The target was large ribosomal subunit protein uL18.

Target sequence: MMNAKALYKKKALRDRRKLRIKSKLLGDALRPRVSVFRSNRYFYAQAIDDVKQSTITHIDGRKMGFKNTQEDAKKLGALFAEELKKAGIERAVYDRNGYLYHGVVAAFAESLRENGIAL

Starting nanobody, numbered sequentially along the chain: DVQLVESGGGLVQPGGSLRLSCAASGFTFRRYTMGWFRQAPGKEREFIGAISGRLEIPWYAYSEKGRFTISRDNSKNTLYLQMNSLRPEDTAVYYCAAGPTVNVEDLENAYWGQGTLVTVSS

Computed backbone of the complex, before any changes:
């Protein structure tokens, strides 16, 4: 069981990563910000036009029956890339949302690249 | 006009198999996500699974136990559901649906067929 000090430190590290990303990354209609979210069991993503403050498209791994695994993240990335391309988008800014770039988060990004989205 | 017509339903014994088809017309089939739902008597409509358009990547509801396989033939504008090891609780009206995105909520608010009845009984 993670004690309170360790839990606080983990949250603080993620908050610092979020602030750094936020200061550098904004998306628009032609190069949206692809922001990812992880729960314990599921993976989510959305493409955001920060200029219009709107979501262009999204995926919900839970509703689609996918798990928070690298194998499923690759499938989600392929599906998300197809949705982006249907909307005329070939480029995106990848927003890790404070998560480290490995495992599921990296697999999703690599899948987007493999399916024609420049990150 | 958009049309989705399910077929292949019928009476089947427990443990049997059945293949449902959904013939589609009136839209660019390969650009649409296709899905299967079912509704048992007295129950709410239940999502079974879906398959993407061009990439043909299938996915299934968490409650699905690996007995069903979704496929499509984009050259024939046809969606399929292969059901194996059927049980009496699989008795339901089965519907196909077509939606513009991979999101299940867009599929639920999309085009629907009339349904085909599957009865699993001794």
């Amino acid at each position: 069981m993670m004690n309170a000090k360790a839990l606080y430190k983990k949250k603080a590290l993620r908050d610092r990563r979020k602030l750094r990303i936020k200061s550098k990354l904004l998306g628009d209609a032609l190069r949206p910000r692809v922001s990812v979210f992880r729960s314990n069991r599921y993976f989510y993503a959305q493409a955001i036009d920060d200029v219009k403050q709107s979501t262009i498209t999204h995926i919900d791994g839970r509703k689609m029956g996918f798990k928070n695994t690298q194998e499923d993240a690759k499938k989600l990335g392929a599906l998300f890339a197809e949705e982006l391309k249907k909307a005329g988008i070939e480029r995106a800014v990848y927003d890790r949302n404070g998560y480290l770039y490995h495992g599921v988060v990296a697999a999703f990004a690599e899948s987007l690249r493999e399916n024609g989205i420049a990150l | 006009d958009v049309q989705l017509v399910e077929s292949g339903g019928g009476l089947v014994q427990p443990g049997g198999s059945l293949r449902l088809s959904c013939a589609a017309s009136g839209f660019t089939f390969r650009r649409y996500t296709m899905g299967w739902f079912r509704q048992a008597p007295g129950k709410e409509r239940e999502f079974i699974g879906a398959i993407s358009g061009r990439l043909e990547i299938p996915w299934y509801a968490y409650s699905e136990k690996g007995r069903f396989t979704i496929s499509r033939d984009n050259s024939k504008n046809t969606l399929y559901l292969q059901m194996n090891s059927l049980r009496p609780e699989d008795t339901a009206v089965y519907y196909c649906a077509a939606g513009p995105t991979v999101n299940v909520e867009d599929l639920e608010n999309a085009y629907w067929g009339q349904g085909t009845l599957v009865t699993v009984s001794s």

None of these binders was made or tested; all structures and binding effects are predictions.

When Y32R, S52H and P100Q were made together, the binder was predicted to bind about equally well. In CDR2, H52 rested against the target's L79 and E82, where serine had only grazed L79, but the binder's I57 lost its own contact with L79. Position 32 in CDR1 made no lasting contact, and Q100 in CDR3 kept a backbone hydrogen bond to target K86. The starting design remained the reference, the best design so far.

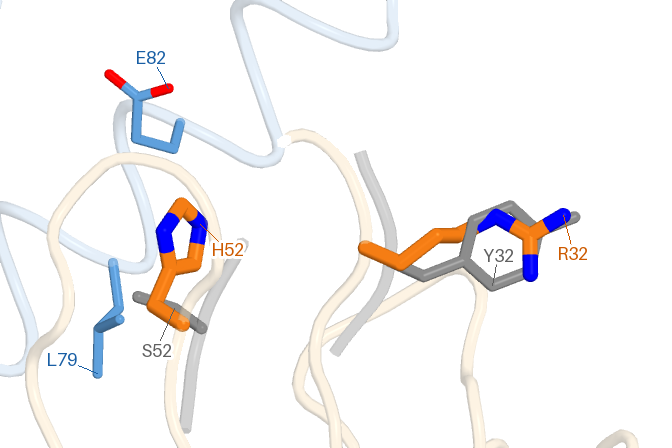
S52H and Y32R with target L79 and E82, showing old side chains in gray, new ones in orange and target residues in blue. The close-ups each come from a single predicted structure, whose polar contacts are dashed; the discussion ignores those that don't recur across predictions.

Following R31F, R54Y and L55R, the binder was expected to hold the target about as tightly as the reference. In CDR2, Y54 traded a salt bridge to target E82 for a backbone hydrogen bond, while R55 left target A78 for E82 and N115. Position 31 still only brushed target K86. Gains and losses may have cancelled, and the swaps were dropped.

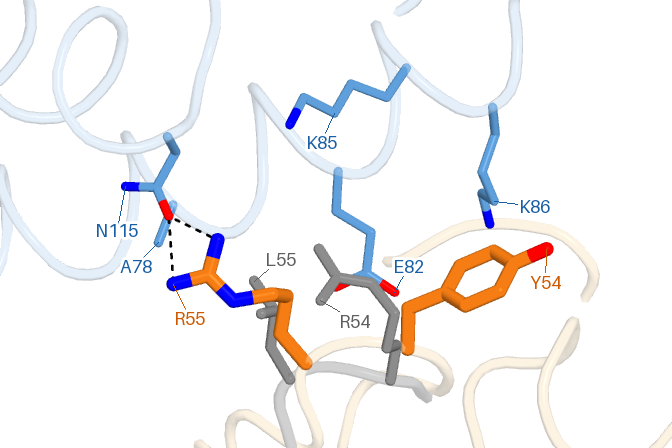
L55R and R54Y with target A78, E82, K85, K86 and N115.

With R54S and G99L, the modelled complex seemed about as tightly bound, so neither was kept. S54 replaced the salt bridge to target E82 with hydrogen bonds and removed a positive charge near target K85, plausibly an even trade. L99 made no stable contact, and neighboring P100 lost its bond to target K86.

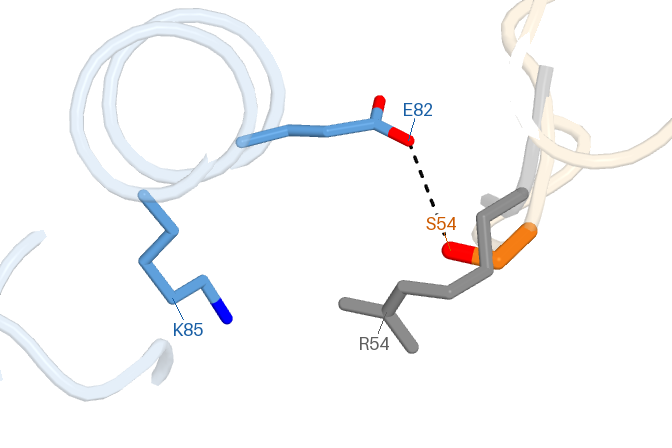
R54S with target E82 and K85.

The predicted verdict on F29S, Y32R and S52H was improved binding, and this variant became the reference. H52 again lay against the target's helical residues L79 and E82, and now the binder's L55 and I57 gained contacts with target L79 and K75, respectively. Neither CDR1 swap engaged the target steadily. A snugger CDR2 may explain the gain, though this variant could not separate the three swaps.

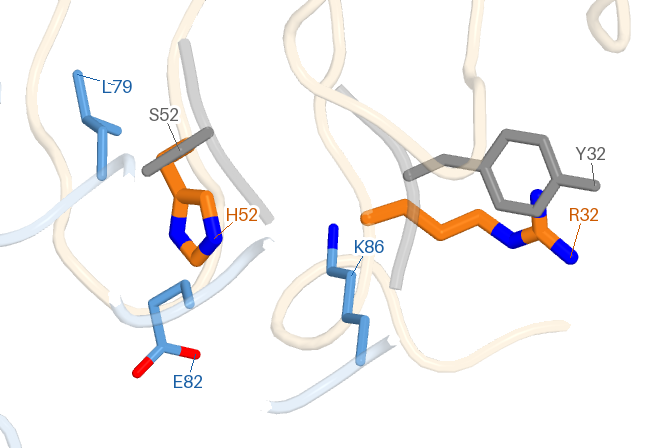
S52H and Y32R with target L79, E82 and K86.

The computed outcome for R31Y, against the new reference, was a wash. Arginine had only skimmed target K86 and tyrosine found no lasting partner, so there was apparently little to lose. R31 stayed.

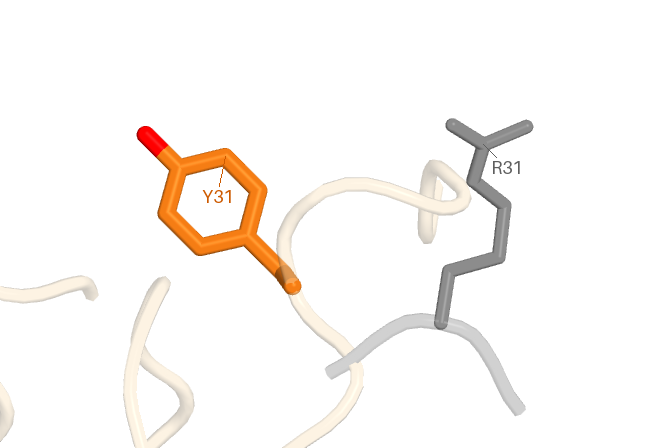
R31Y, with the old binder laid onto the new pose.

When M34L and P58T were introduced, the binder was predicted to bind better, and both were carried forward. Position 34 in CDR1 had no stable target contact before or after, and position 58 in CDR2 just grazed target F66 either way. The contacts did not explain this gain.

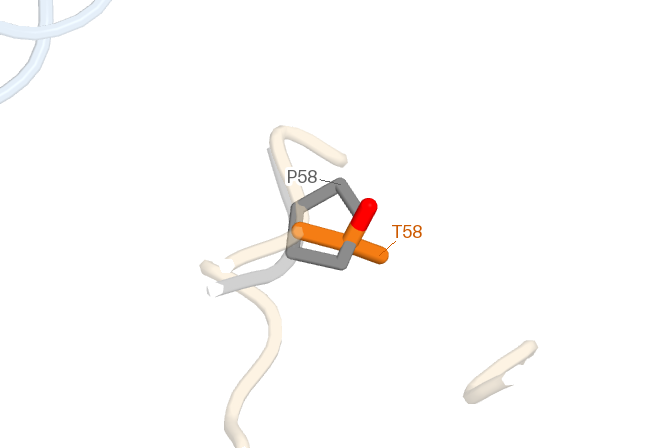
P58T in the binder's CDR2.

Following P100Q, the binder was expected to bind about as tightly as the reference. The hydrogen bond to target K86 survived, as makes sense for a backbone interaction. Elsewhere, the binder's V104 gained contact with target K63 and M64, while its R31 lost a bond to K86 and its L55 slipped off E82. Proline was retained.

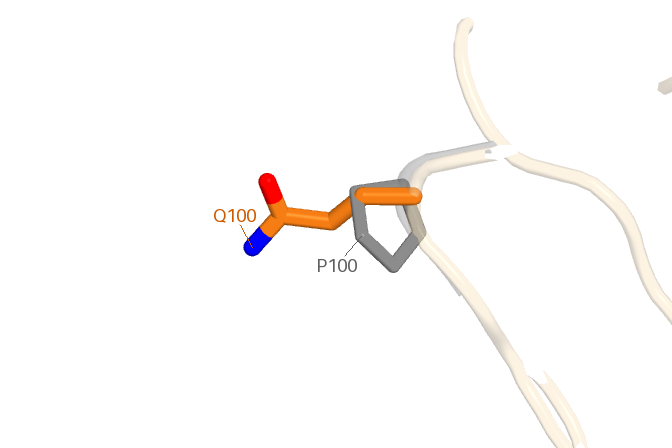
P100Q in the binder's CDR3.

With H52K and N103L, the modelled complex seemed far more loosely bound, and the pair was discarded. K52 still touched target L79, but lost E82 and brought a positive charge close to the target's K86. In CDR3, L103 stayed against target H58 but could not reproduce asparagine's hydrogen bond to that strand's backbone. The binder's R31 and E105 also lost hydrogen bonds. Repulsion, missing polar contacts or both could have been responsible.

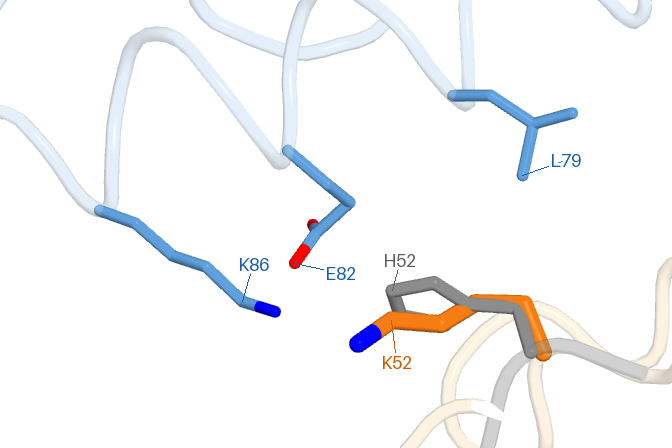
H52K with target L79, E82 and K86.

For H52D and R54K, the predicted verdict was much worse binding, leaving the reference unchanged. The variant could not be placed reliably on the target, so its contacts were unknown. In the reference, both positions met target E82. Aspartate may have repelled that glutamate, and lysine may have reproduced arginine's salt bridge poorly.

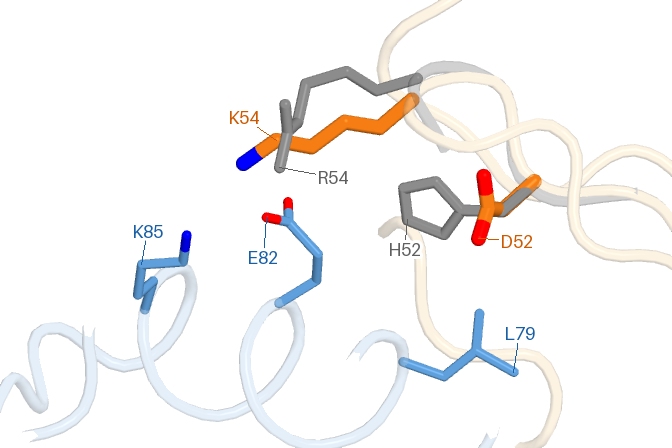
H52D and R54K laid onto the earlier design's pose, with target L79, E82 and K85.

Compared with the reference, R30S came out about even in predicted binding. Neither side chain at this CDR1 position engaged the target consistently, and the swap was left behind.

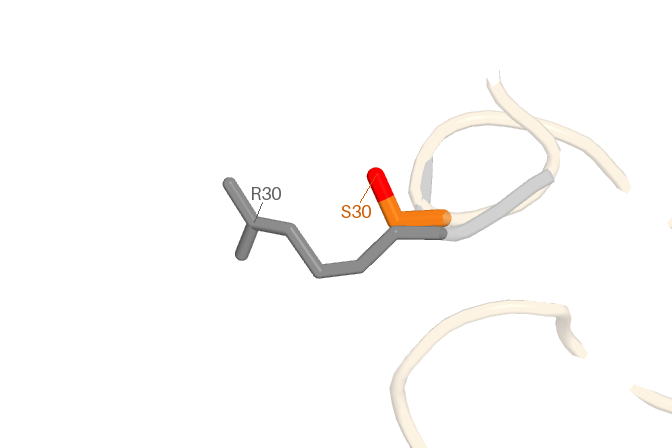
R30S in the binder's CDR1.

When D106L was made, the binder was predicted to bind better, giving a new reference. Neither aspartate nor leucine at this CDR3 position held a contact with the target, but the binder's T101 gained a hydrogen bond to target E83. The benefit may have been indirect, with the loop settling differently once the charged side chain was gone.

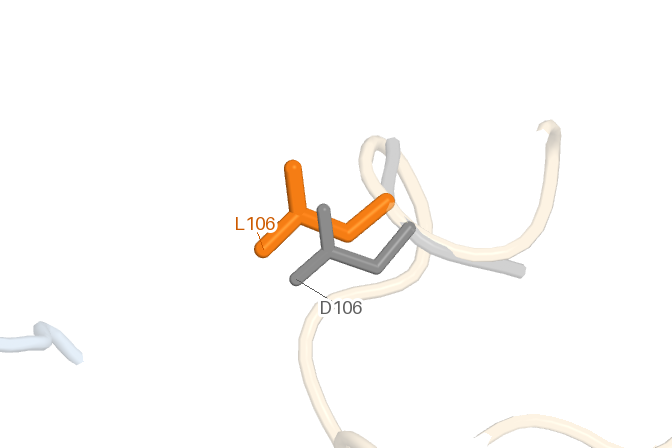
D106L in the binder's CDR3.

Following L55T, I57R and N103D, the binder was expected to bind far less tightly, and none was kept. No trustworthy arrangement of the complex emerged. In the reference, L55 and I57 together covered the target helix at K75, A78, L79 and E82. Threonine offers less nonpolar surface, arginine might have repelled target K75, and aspartate lacks the hydrogen bond donor that N103 may have used at target H58. Any of these could have contributed.

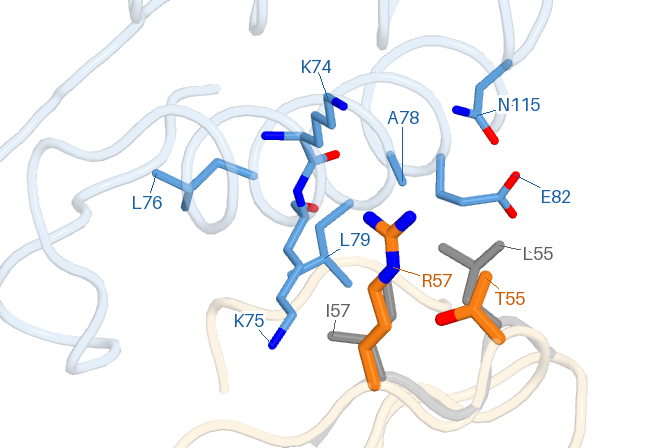
I57R and L55T laid onto the earlier design's pose, with target K74, K75, L76, A78, L79, E82 and N115.

With R54K, I57Q and W59F, the computed complex seemed much more loosely bound, so the reference stood. Here too, the binder's placement was uncertain. Its W59 had spanned a hydrophobic patch formed by target M64, F66 and L79. A smaller ring, beside a polar glutamine at 57, probably covered that patch less well, although the swap at 54 could also have mattered.

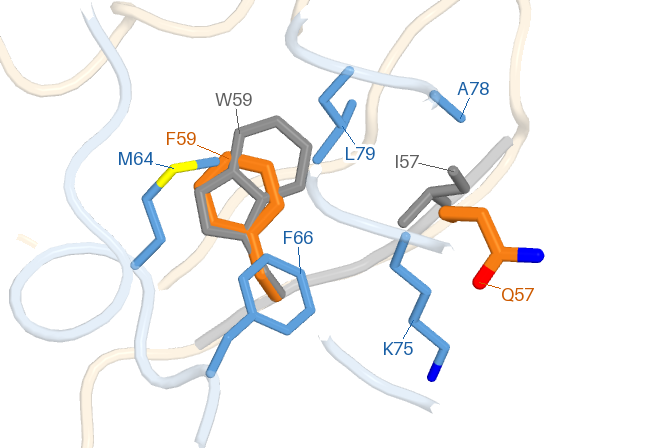
W59F and I57Q laid onto the earlier design's pose, with target M64, F66, K75, A78 and L79.

The predicted outcome for R30S, now against the reference carrying L106, was again a wash. Position 30 still had no steady partner on the target, and arginine stayed.

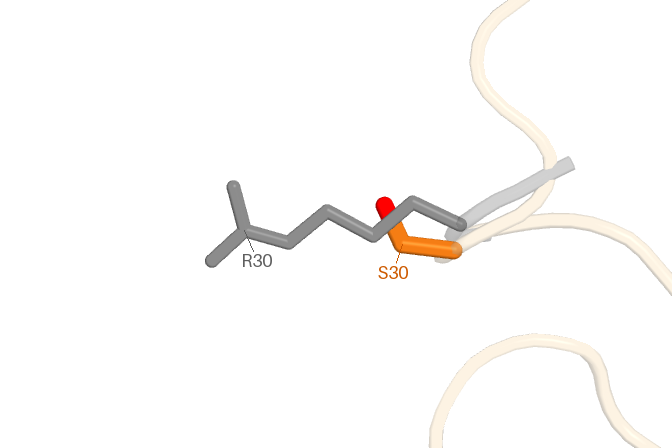
The R30S swap in CDR1.

When H52S restored the original serine, the binder was predicted to bind far worse. Serine only brushed target L79 and E82, where histidine had sat firmly against both. This swap isolated position 52, suggesting that the ring filled space that serine could not, at least in this design. Histidine was kept.

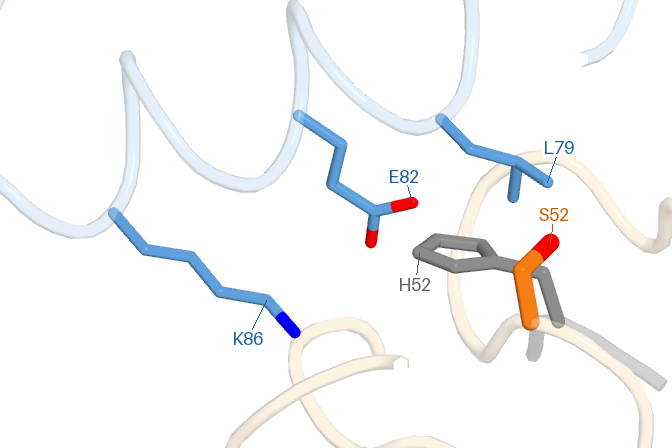
H52S with target L79, E82 and K86.

The best design overall carried F29S, Y32R, M34L, S52H, P58T and D106L. It was predicted to bind far better than the starting nanobody, with a confidently modelled interface.

Final sequence: DVQLVESGGGLVQPGGSLRLSCAASGFTSRRRTLGWFRQAPGKEREFIGAIHGRLEITWYAYSEKGRFTISRDNSKNTLYLQMNSLRPEDTAVYYCAAGPTVNVELLENAYWGQGTLVTVSS

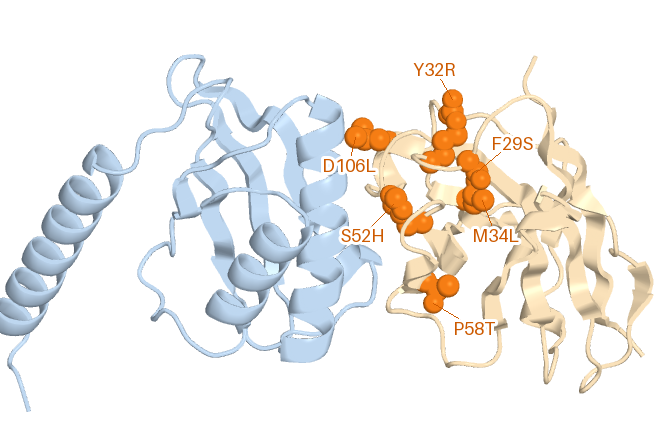
The whole final complex, with the target in pale blue, the binder in pale orange and side chains that differ from the start as orange spheres.

Against this target, the predictions favor a CDR2 that covers the surface around target L79: histidine at 52, aliphatic side chains at 55 and 57, and tryptophan at 59 reaching target M64 and F66. Histidine has the clearest support, since the others were changed only in combination. The binder's R54 formed a salt bridge with target E82, but seemed replaceable in early variants carrying serine or tyrosine.

In CDR3, the favored design sets a nonpolar V102 against target I59, M64 and L79, with polar side chains supplying hydrogen bonds: T101 to target E83, and N103 and E105 to target H58. Binder position 100 bonded through its backbone and accepted proline or glutamine. Away from the main contacts, the predictions also favor L106 and the pairing of L34 with T58.

They argue against shrinking binder position 52 to serine. Less certainly, because the swaps came in groups, they also disfavor a charge at 52, lysine at 54, threonine at 55, polar or charged side chains at 57, a smaller ring at 59, and losing the asparagine at 103.